An arginine juts from a helix of the target, an AsnC/Lrp transcription regulator ligand binding domain-containing protein, and the antibody Fv designed against it meets that side chain with both negative charge and an aromatic ring. Around it, the site spreads across neighbouring strands and loops. All structures and outcomes here come from computed predictions, with no measured affinities behind them.

The target sequence: MAVSAYVLIRVEADKTKSAFEGLTKLKEVKSAHTVTGPFDIILLVEGKNLHELGEVILSKIRGTEGVSRTMTCVTVEKG

The starting design: VH: QVQLVQSGAEVKKPGASVKVSCKASGYTFTLEFIHWVRQAPGQGLEWMGYIFASNGLIKYNEKFRGKATMTSDTSASTAYMELSSLRSDDTAVYYCARDNGESYALDYWGQGTTVTVSS VL: DIVMTQSPSTLSASVGDRVTITCKASQDVRTDLAWYQQKPGKAPKLLISDDNRLQSGVPSRFSGSGSGTEFTLTISSLQPDDFATYFCQQVRNSPYTFGQGTKLEIK

Predicted complex (target, then binder):
Amino acid sequence: MAVSAYVLIRVEADKTKSAFEGLTKLKEVKSAHTVTGPFDIILLVEGKNLHELGEVILSKIRGTEGVSRTMTCVTVEKG
Amino acid sequence: QVQLVQSGAEVKKPGASVKVSCKASGYTFTLEFIHWVRQAPGQGLEWMGYIFASNGLIKYNEKFRGKATMTSDTSASTAYMELSSLRSDDTAVYYCARDNGESYALDYWGQGTTVTVSS
Amino acid sequence: DIVMTQSPSTLSASVGDRVTITCKASQDVRTDLAWYQQKPGKAPKLLISDDNRLQSGVPSRFSGSGSGTEFTLTISSLQPDDFATYFCQQVRNSPYTFGQGTKLEIK
Repeated sequence: MAVSAYVLIRVEADKTKSAFEGLTKLKEVKSAHTVTGPFDIILLVEGKNLHELGEVILSKIRGTEGVSRTMTCVTVEKG
Repeated sequence: QVQLVQSGAEVKKPGASVKVSCKASGYTFTLEFIHWVRQAPGQGLEWMGYIFASNGLIKYNEKFRGKATMTSDTSASTAYMELSSLRSDDTAVYYCARDNGESYALDYWGQGTTVTVSS
Repeated sequence: DIVMTQSPSTLSASVGDRVTITCKASQDVRTDLAWYQQKPGKAPKLLISDDNRLQSGVPSRFSGSGSGTEFTLTISSLQPDDFATYFCQQVRNSPYTFGQGTKLEIK
């Protein structure tokens, strides 16, 4: 039913602050942190289902200015 | 399968404009960026910009700002690029291409549209 | 703009040869580099993304390596189908610039 994902974000050079601000305005983003390593920002996002996550939420993330690369890790619950 | 089909070749006089279309199929048009790349005769590739139809985000290579205007029609799954005030050095093949969903590497390309500007 | 410089500009080689094409970036692009193959009259074809990630359907004789500012495309044993022009592209920062190309010709 409801789905969560961690979305790893790489930003264009010098765009980390503006991309972070744009991403945190999305209501589906439950947490956001700047991180070290090959990516610059990690988001926790929630959607009602896989359709909303893939076709709506990730579209909003990818459409945020300064975001150049995304990688999505959908959380898996053990029964 | 993913396809990008572009409009046919155009011959124009200096000062005219041209609008190239790029019709997408085989995927959800609003979920991926459409990029435009040009290649002058015998030359390399130049990235011109992209459009993201979902929210209308457009980014131009500043070299082409004012020359190129990118738009889209989501109901037709079609991206457009209009070139204005054509000059002979605008003669080139113009490609549309889709990124690979994770980065701006371009995994599917249209066949190209040749625009020739001559008097 | 990040300038991408390929070397050599032209390379003559025979079927079975191992060839290497180099691409240098004027700034650090991490691993945000793609390689394309283009044959005359055709659109470019993506070979490699993320520096070394081979695209589905691309023969394993193609490989990419490097990071930061220096990158290499290697063809381990040339086949007749491989004679083409090769471009690198950085996808780190807009404008997402291409190298000038390397034409691989039959000797």

Numbering runs sequentially along each chain, not by an antibody scheme. The helix arginine is target Arg62, which faces the heavy chain, while the light chain covers the stretch from target Arg10 to Ala13. Each round alters the running best, initially the starting design, and is compared with it.

## Round 1: A shorter acid

What happens with heavy-chain Glu32Asp, in CDR-H1? The variant scores below the running best. Glutamate forms a salt bridge with target Arg62, whereas the aspartate version cannot be placed with confidence. The charge is unchanged, so side-chain length or geometry may be responsible. Glutamate stays.

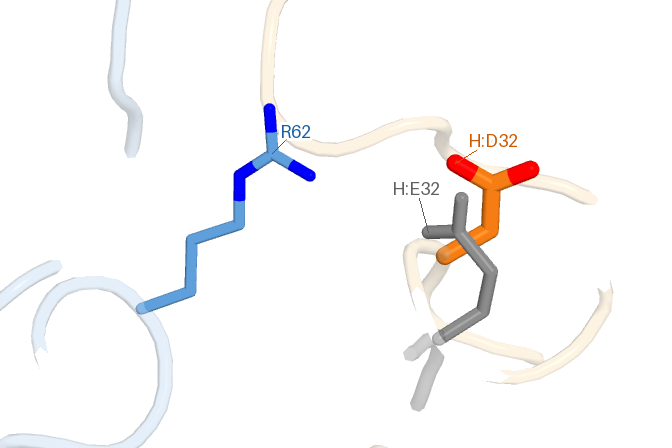
Heavy-chain Glu32Asp beside target Arg62, with the old side chain in gray, the new one in orange and the target in blue. These views use one predicted model apiece and draw its polar contacts as dashes; the text goes by what most predictions agree on, which may be fewer bonds.

## Round 2: Amide to hydrocarbon

How does light-chain Asn93Leu fare in CDR-L3? It is predicted to weaken binding greatly and is dropped. Asparagine rests against target Ala13 and hydrogen-bonds to its backbone. Leucine is similar in size but has no polar group to make that bond. This is a plausible cause, though the variant yields no reliable structure to check.

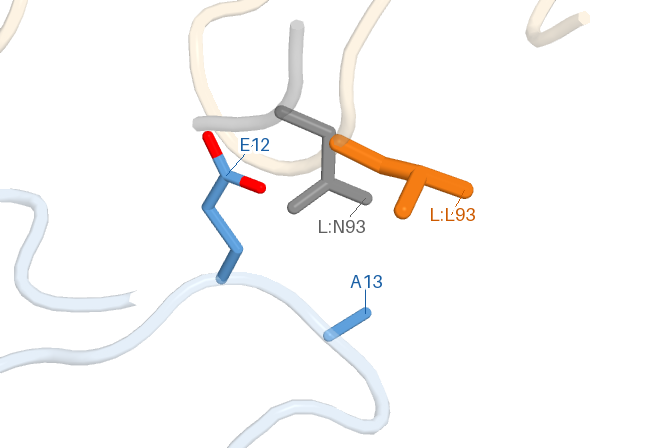
Light-chain Asn93Leu with target Glu12 and Ala13.

## Round 3: Leucines in CDR-H3

What if heavy-chain Glu102Leu and Tyr104Leu arrive together? By the model, this variant is less likely to bind, so neither is kept. Heavy-chain Glu102 pairs backbone to backbone with target Thr70, while heavy-chain Tyr104 hydrogen-bonds to the backbone of target Val67 and lies against Ser68. Where the leucines settle is uncertain, and this round cannot divide the blame between them.

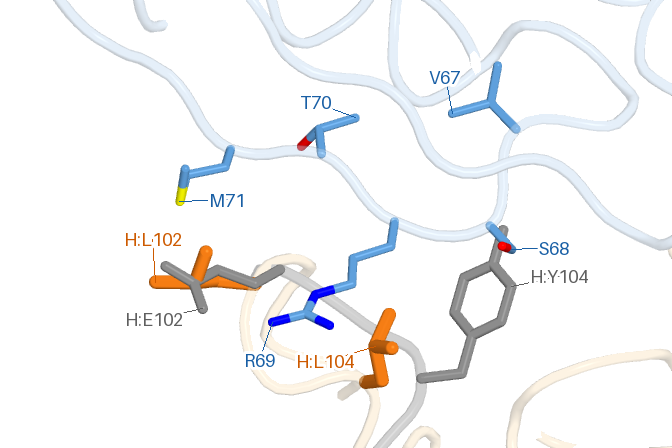
Heavy-chain Glu102Leu and Tyr104Leu laid onto the earlier pose, near target Val67 through Met71.

## Round 4: A charge in CDR-H2

What does heavy-chain Leu57Lys do? The modelled interaction gets much weaker, and leucine stays. It only grazes target Gly63, and the lysine variant has no dependable pose, so contacts do not explain the size of the drop. One possibility is that added positive charge sits poorly near target Arg62.

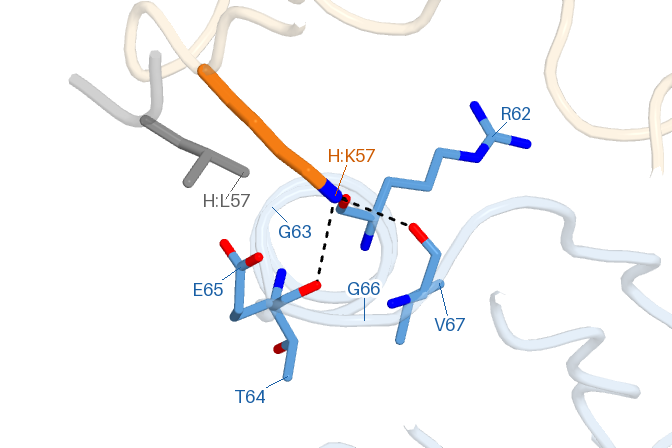
Heavy-chain Leu57Lys beside the target stretch from Arg62 to Val67.

## Round 5: Leucine at 102

How does heavy-chain Glu102Leu behave alone? It scores far below the running best and is discarded. The original hydrogen bond to target Thr70 uses backbone atoms that leucine also has, yet no trustworthy pose emerges. Glutamate may help through loop shape or through its charge near target Arg69. The drop is larger than for the pair in round 3, a reminder that one change's effect can be masked by another.

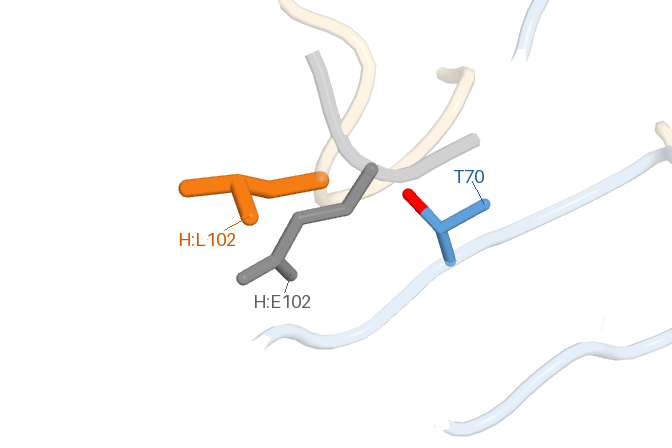
Heavy-chain Glu102Leu with target Thr70.

## Round 6: A ring in CDR-L1

What comes of light-chain Asp32Tyr? The change is predicted to be very harmful and is left behind. Aspartate nestles against target Arg10 and forms a salt bridge with it. Tyrosine removes the negative charge and adds bulk. Either could disturb that pairing, although the ring's position is unresolved.

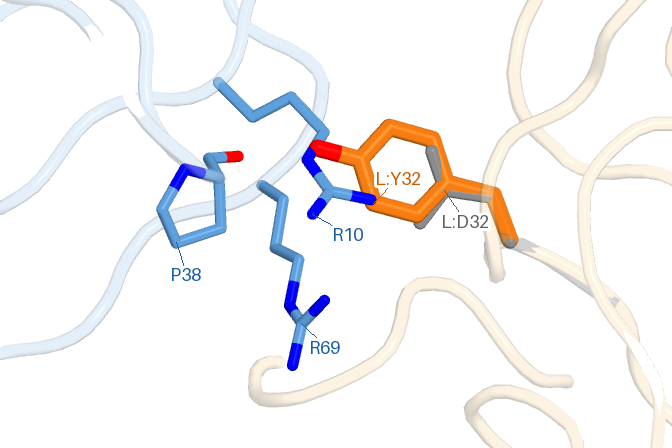
Light-chain Asp32Tyr laid onto the earlier pose, with target Arg10, Pro38 and Arg69.

## Round 7: A change in each chain

How do heavy-chain Leu57Phe and light-chain Asp32Glu work out together? They are predicted to weaken binding, so the running best stands. The original leucine brushes target Gly63, and the aspartate pairs with target Arg10. Both replacements keep their broad chemical character while growing larger, which suggests a problem of fit. Neither is isolated here, and neither can be placed reliably.

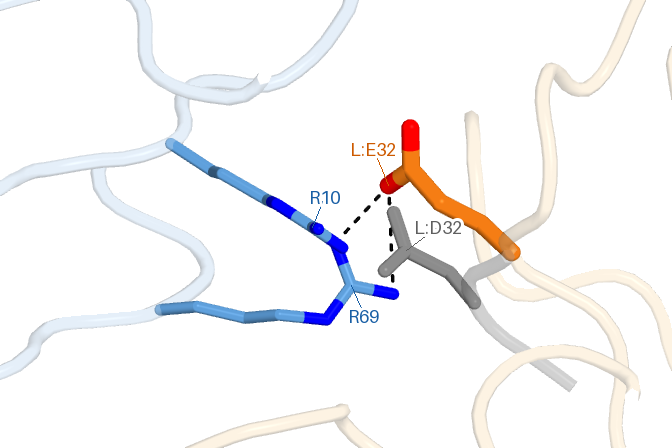
Light-chain Asp32Glu with target Arg10 and Arg69.

## Round 8: Leucine at 103

What is the effect of heavy-chain Ser103Leu, in CDR-H3? It is predicted to be harmless, scoring about level with the running best. Serine leans on target Arg69, while leucine makes no lasting contact with the target. That packing therefore seems dispensable, but with nothing gained, serine is retained.

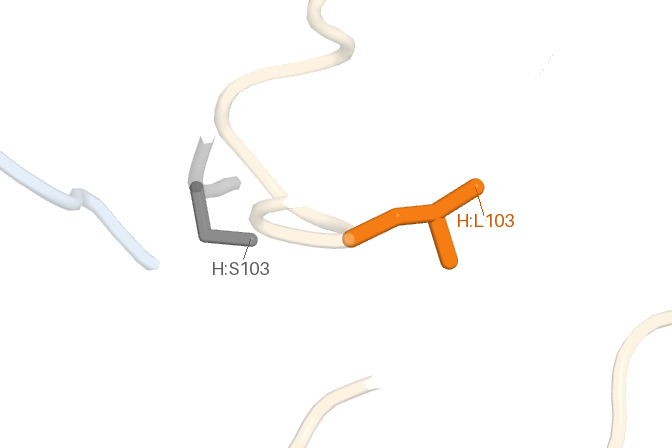
Heavy-chain Ser103Leu, with the old binder laid onto the new pose and no target residue near enough to draw.

## Round 9: Aspartate and histidine

Where do heavy-chain Glu102Asp and light-chain Arg30His take the design? It becomes far less likely to bind, by the model, and both are dropped. Besides altering the CDR-H3 residue bonded to target Thr70, this pair removes a CDR-L1 arginine that forms a salt bridge with target Asp40 and hydrogen-bonds to the backbone of Pro38, despite lying near the like charge of target Arg10. Shorter, mostly neutral histidine would probably struggle to make those links, though its placement is unknown.

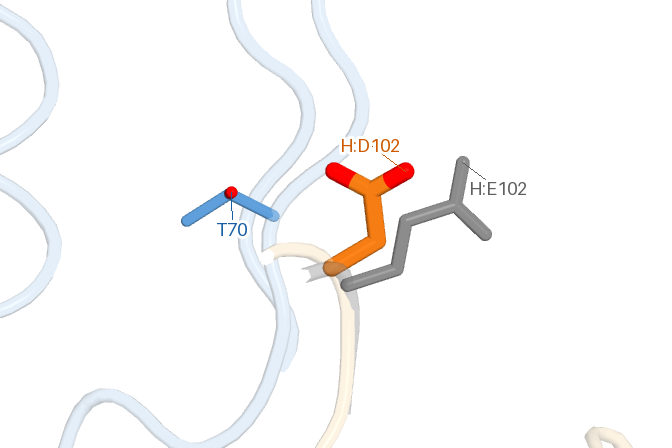
Heavy-chain Glu102Asp from the paired variant, with target Thr70.

## Round 10: Aspartate at 102

And heavy-chain Glu102Asp by itself? The modelled interaction gets weaker, and glutamate remains. Without a credible pose, there is no telling whether the backbone bond to target Thr70 survives. Both leucine and aspartate fall short here, so charge alone seems insufficient and length may matter too. The steeper fall in round 9 suggests that light-chain Arg30His adds its own cost.

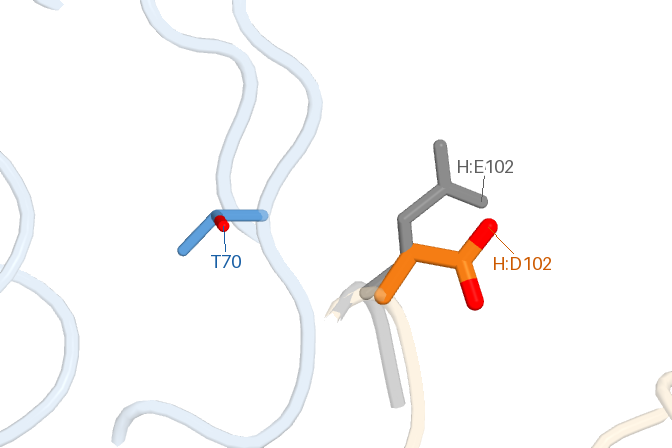
Heavy-chain Glu102Asp alone, with target Thr70.

## Round 11: A ring in CDR-H2

What does heavy-chain Ser54Tyr do? It is predicted to strengthen binding, and the variant becomes the running best. Serine hydrogen-bonds to target Ser59. Tyrosine gives up that bond and lies against both Ser59 and Lys60 of the target helix. A broad ring can cover surface that serine cannot reach, and here that appears to be worth more than the hydrogen bond.

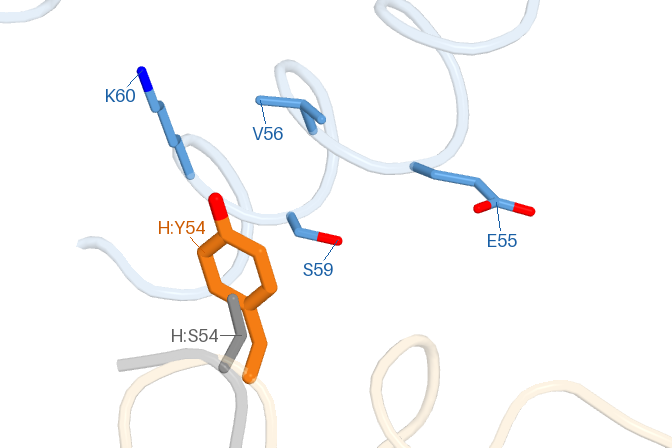
Heavy-chain Ser54Tyr with target Glu55, Val56, Ser59 and Lys60.

## Round 12: A smaller residue in CDR-L3

How does light-chain Arg92Ala fare? It scores above the running best and is carried forward. Arginine hydrogen-bonds to the backbone of target Val11, whereas alanine only skims target Glu12 and Ser68.

Contacts also shift elsewhere. Light-chain Thr31 gains a hydrogen bond to target Arg10, the backbone of heavy-chain Gly101 bonds to target Arg62, and heavy-chain Glu102 recovers the backbone bond to target Thr70 seen at the start. Heavy-chain Leu31 loses its backbone bond to target Arg62, and heavy-chain Lys59 loses a salt bridge to target Glu65. Removing a long, positive side chain may let the loops settle more comfortably on this arginine-rich surface.

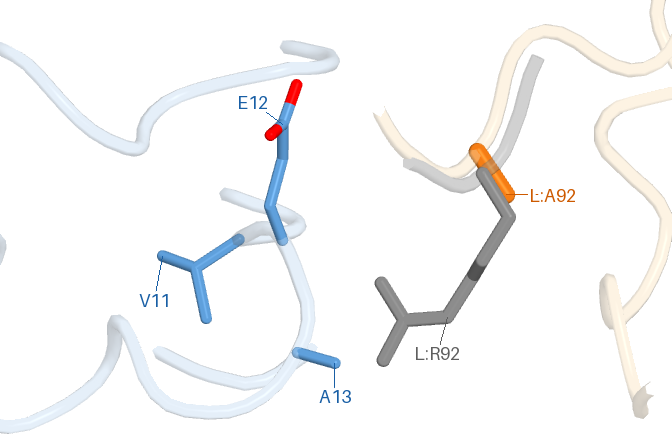
Light-chain Arg92Ala with target Val11, Glu12 and Ala13.

## Round 13: A ring in CDR-H1

What follows from heavy-chain Glu32Tyr? The design is more likely to bind, by the model, and takes over as the running best. The salt bridge to target Arg62 disappears, leaving only a glancing touch from tyrosine. These contacts do not explain the gain, but they suggest that this position does not need an acid.

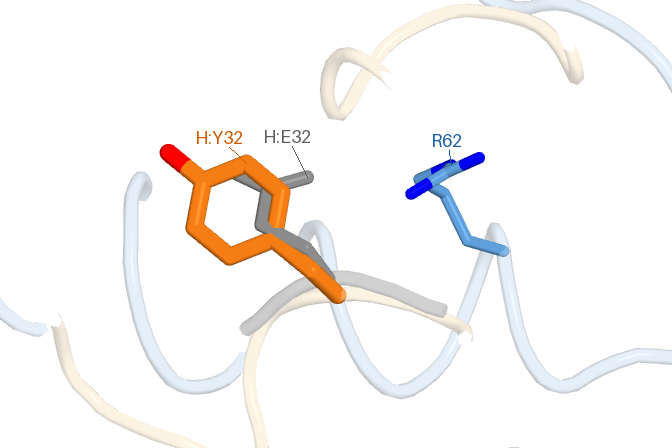
Heavy-chain Glu32Tyr with target Arg62.

## Round 14: An extra carbon in CDR-L3

What about light-chain Val91Leu? It is predicted to be harmful, so valine stays. Either residue makes only faint contact with target Ser68. Elsewhere, heavy-chain Glu102 gains a salt bridge to target Arg69, while light-chain Tyr96 stops resting against target Glu12. The larger side chain may nudge its own loop out of position, at a cost the new bridge does not repay.

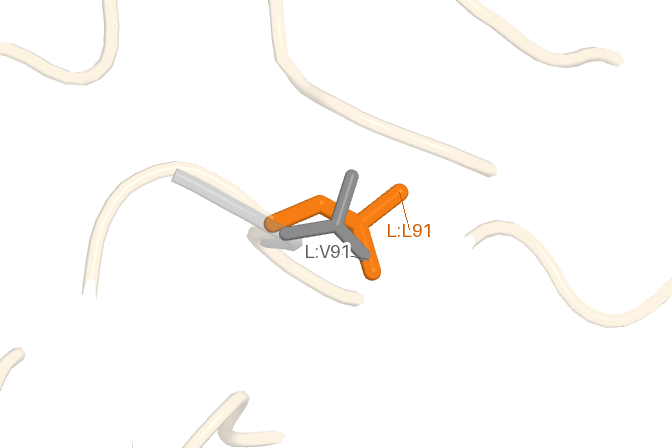
Light-chain Val91Leu, with no target residue close enough to show.

## Round 15: Histidine and leucine

How do heavy-chain Tyr104His and Asp107Leu perform in CDR-H3? The modelled interaction gets stronger, and both join the running best. Tyrosine's hydrogen bond to the target Val67 backbone and its packing against Ser68 give way to light touches between histidine and target Arg62, Val67 and Ser68. Heavy-chain position 107 has no persistent target contact before or after.

Heavy-chain Leu31 moves from target Glu55 to Leu58, where heavy-chain Tyr32 joins it, and light-chain Ser94 gains a hydrogen bond to target Glu12. Heavy-chain Leu57 loses its packing against target Gly63, and heavy-chain Lys59 its salt bridge to target Glu12. The new hydrophobic contact may explain the gain, but neither change can be credited alone.

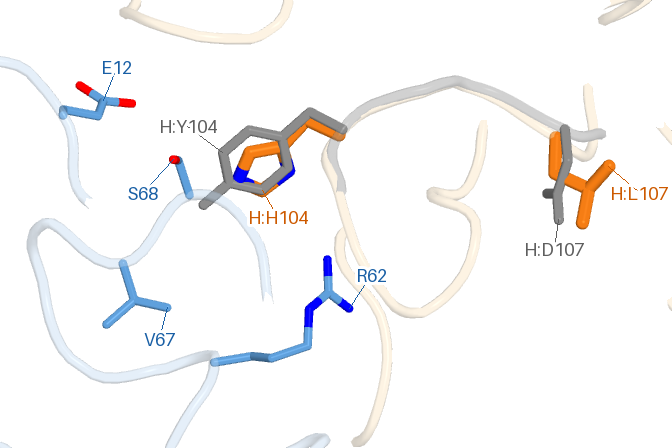
Heavy-chain Tyr104His and Asp107Leu with target Glu12, Arg62, Val67 and Ser68.

## Round 16: Aspartate in CDR-H1

What does heavy-chain Tyr32Asp do in this setting? It scores below the running best, and tyrosine is kept. Aspartate restores a salt bridge to target Arg62 but gives up the ring's contact with target Leu58. Heavy-chain Leu31 again meets target Glu55, and light-chain Tyr96 loses its packing against target Glu12. Together with rounds 1 and 13, this suggests that a ring suits the position better than either acid.

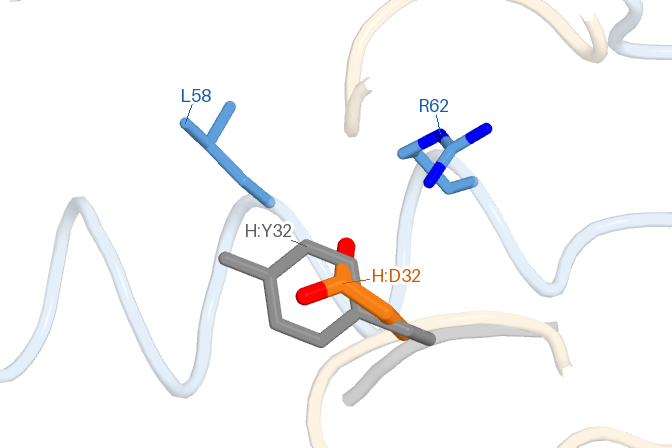
Heavy-chain Tyr32Asp with target Leu58 and Arg62.

## What this target wants

The best design overall comes from round 15 and carries heavy-chain Glu32Tyr, Ser54Tyr, Tyr104His and Asp107Leu with light-chain Arg92Ala. It scores far above the start, and its interface is predicted with confidence.

Its sequence: VH: QVQLVQSGAEVKKPGASVKVSCKASGYTFTLYFIHWVRQAPGQGLEWMGYIFAYNGLIKYNEKFRGKATMTSDTSASTAYMELSSLRSDDTAVYYCARDNGESHALLYWGQGTTVTVSS VL: DIVMTQSPSTLSASVGDRVTITCKASQDVRTDLAWYQQKPGKAPKLLISDDNRLQSGVPSRFSGSGSGTEFTLTISSLQPDDFATYFCQQVANSPYTFGQGTKLEIK

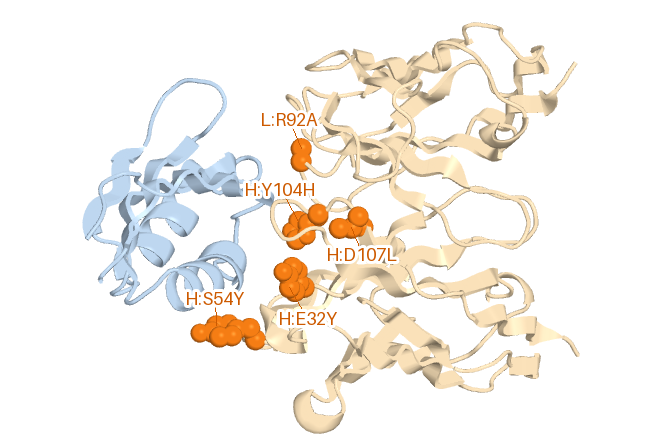
The whole final complex, with the target in pale blue, the binder in pale orange and side chains that differ from the start as orange spheres.

Along the target helix, the predictions favor aromatic and hydrophobic cover: heavy-chain Leu31 and Tyr32 on target Leu58, heavy-chain Phe33 on target Arg62, and heavy-chain Phe52 and Tyr54 around target Ser59. The favored design also keeps an aspartate on each arginine of the site, pairing heavy-chain Asp99 with target Arg62, light-chain Asp32 with target Arg10 and light-chain Asp50 with target Arg69. Of those acids, only light-chain Asp32 is tested here.

Across the strands and loops, the predictions favor polar partners. These include heavy-chain Glu102 beside target Thr70, light-chain Asn93 on the target Ala13 backbone, light-chain Arg30 at target Asp40, and light-chain Ser94 and Tyr96 at target Glu12. Nearby, smaller residues do better, with valine at light-chain 91 and alanine at 92.

The choices to avoid, by the model, are lysine at heavy-chain 57, leucine or aspartate at heavy-chain 102, tyrosine at light-chain 32, and leucine at light-chain 91 or 93. An acid at heavy-chain 32 is also disfavored: even when it forms a salt bridge with target Arg62, it scores below tyrosine.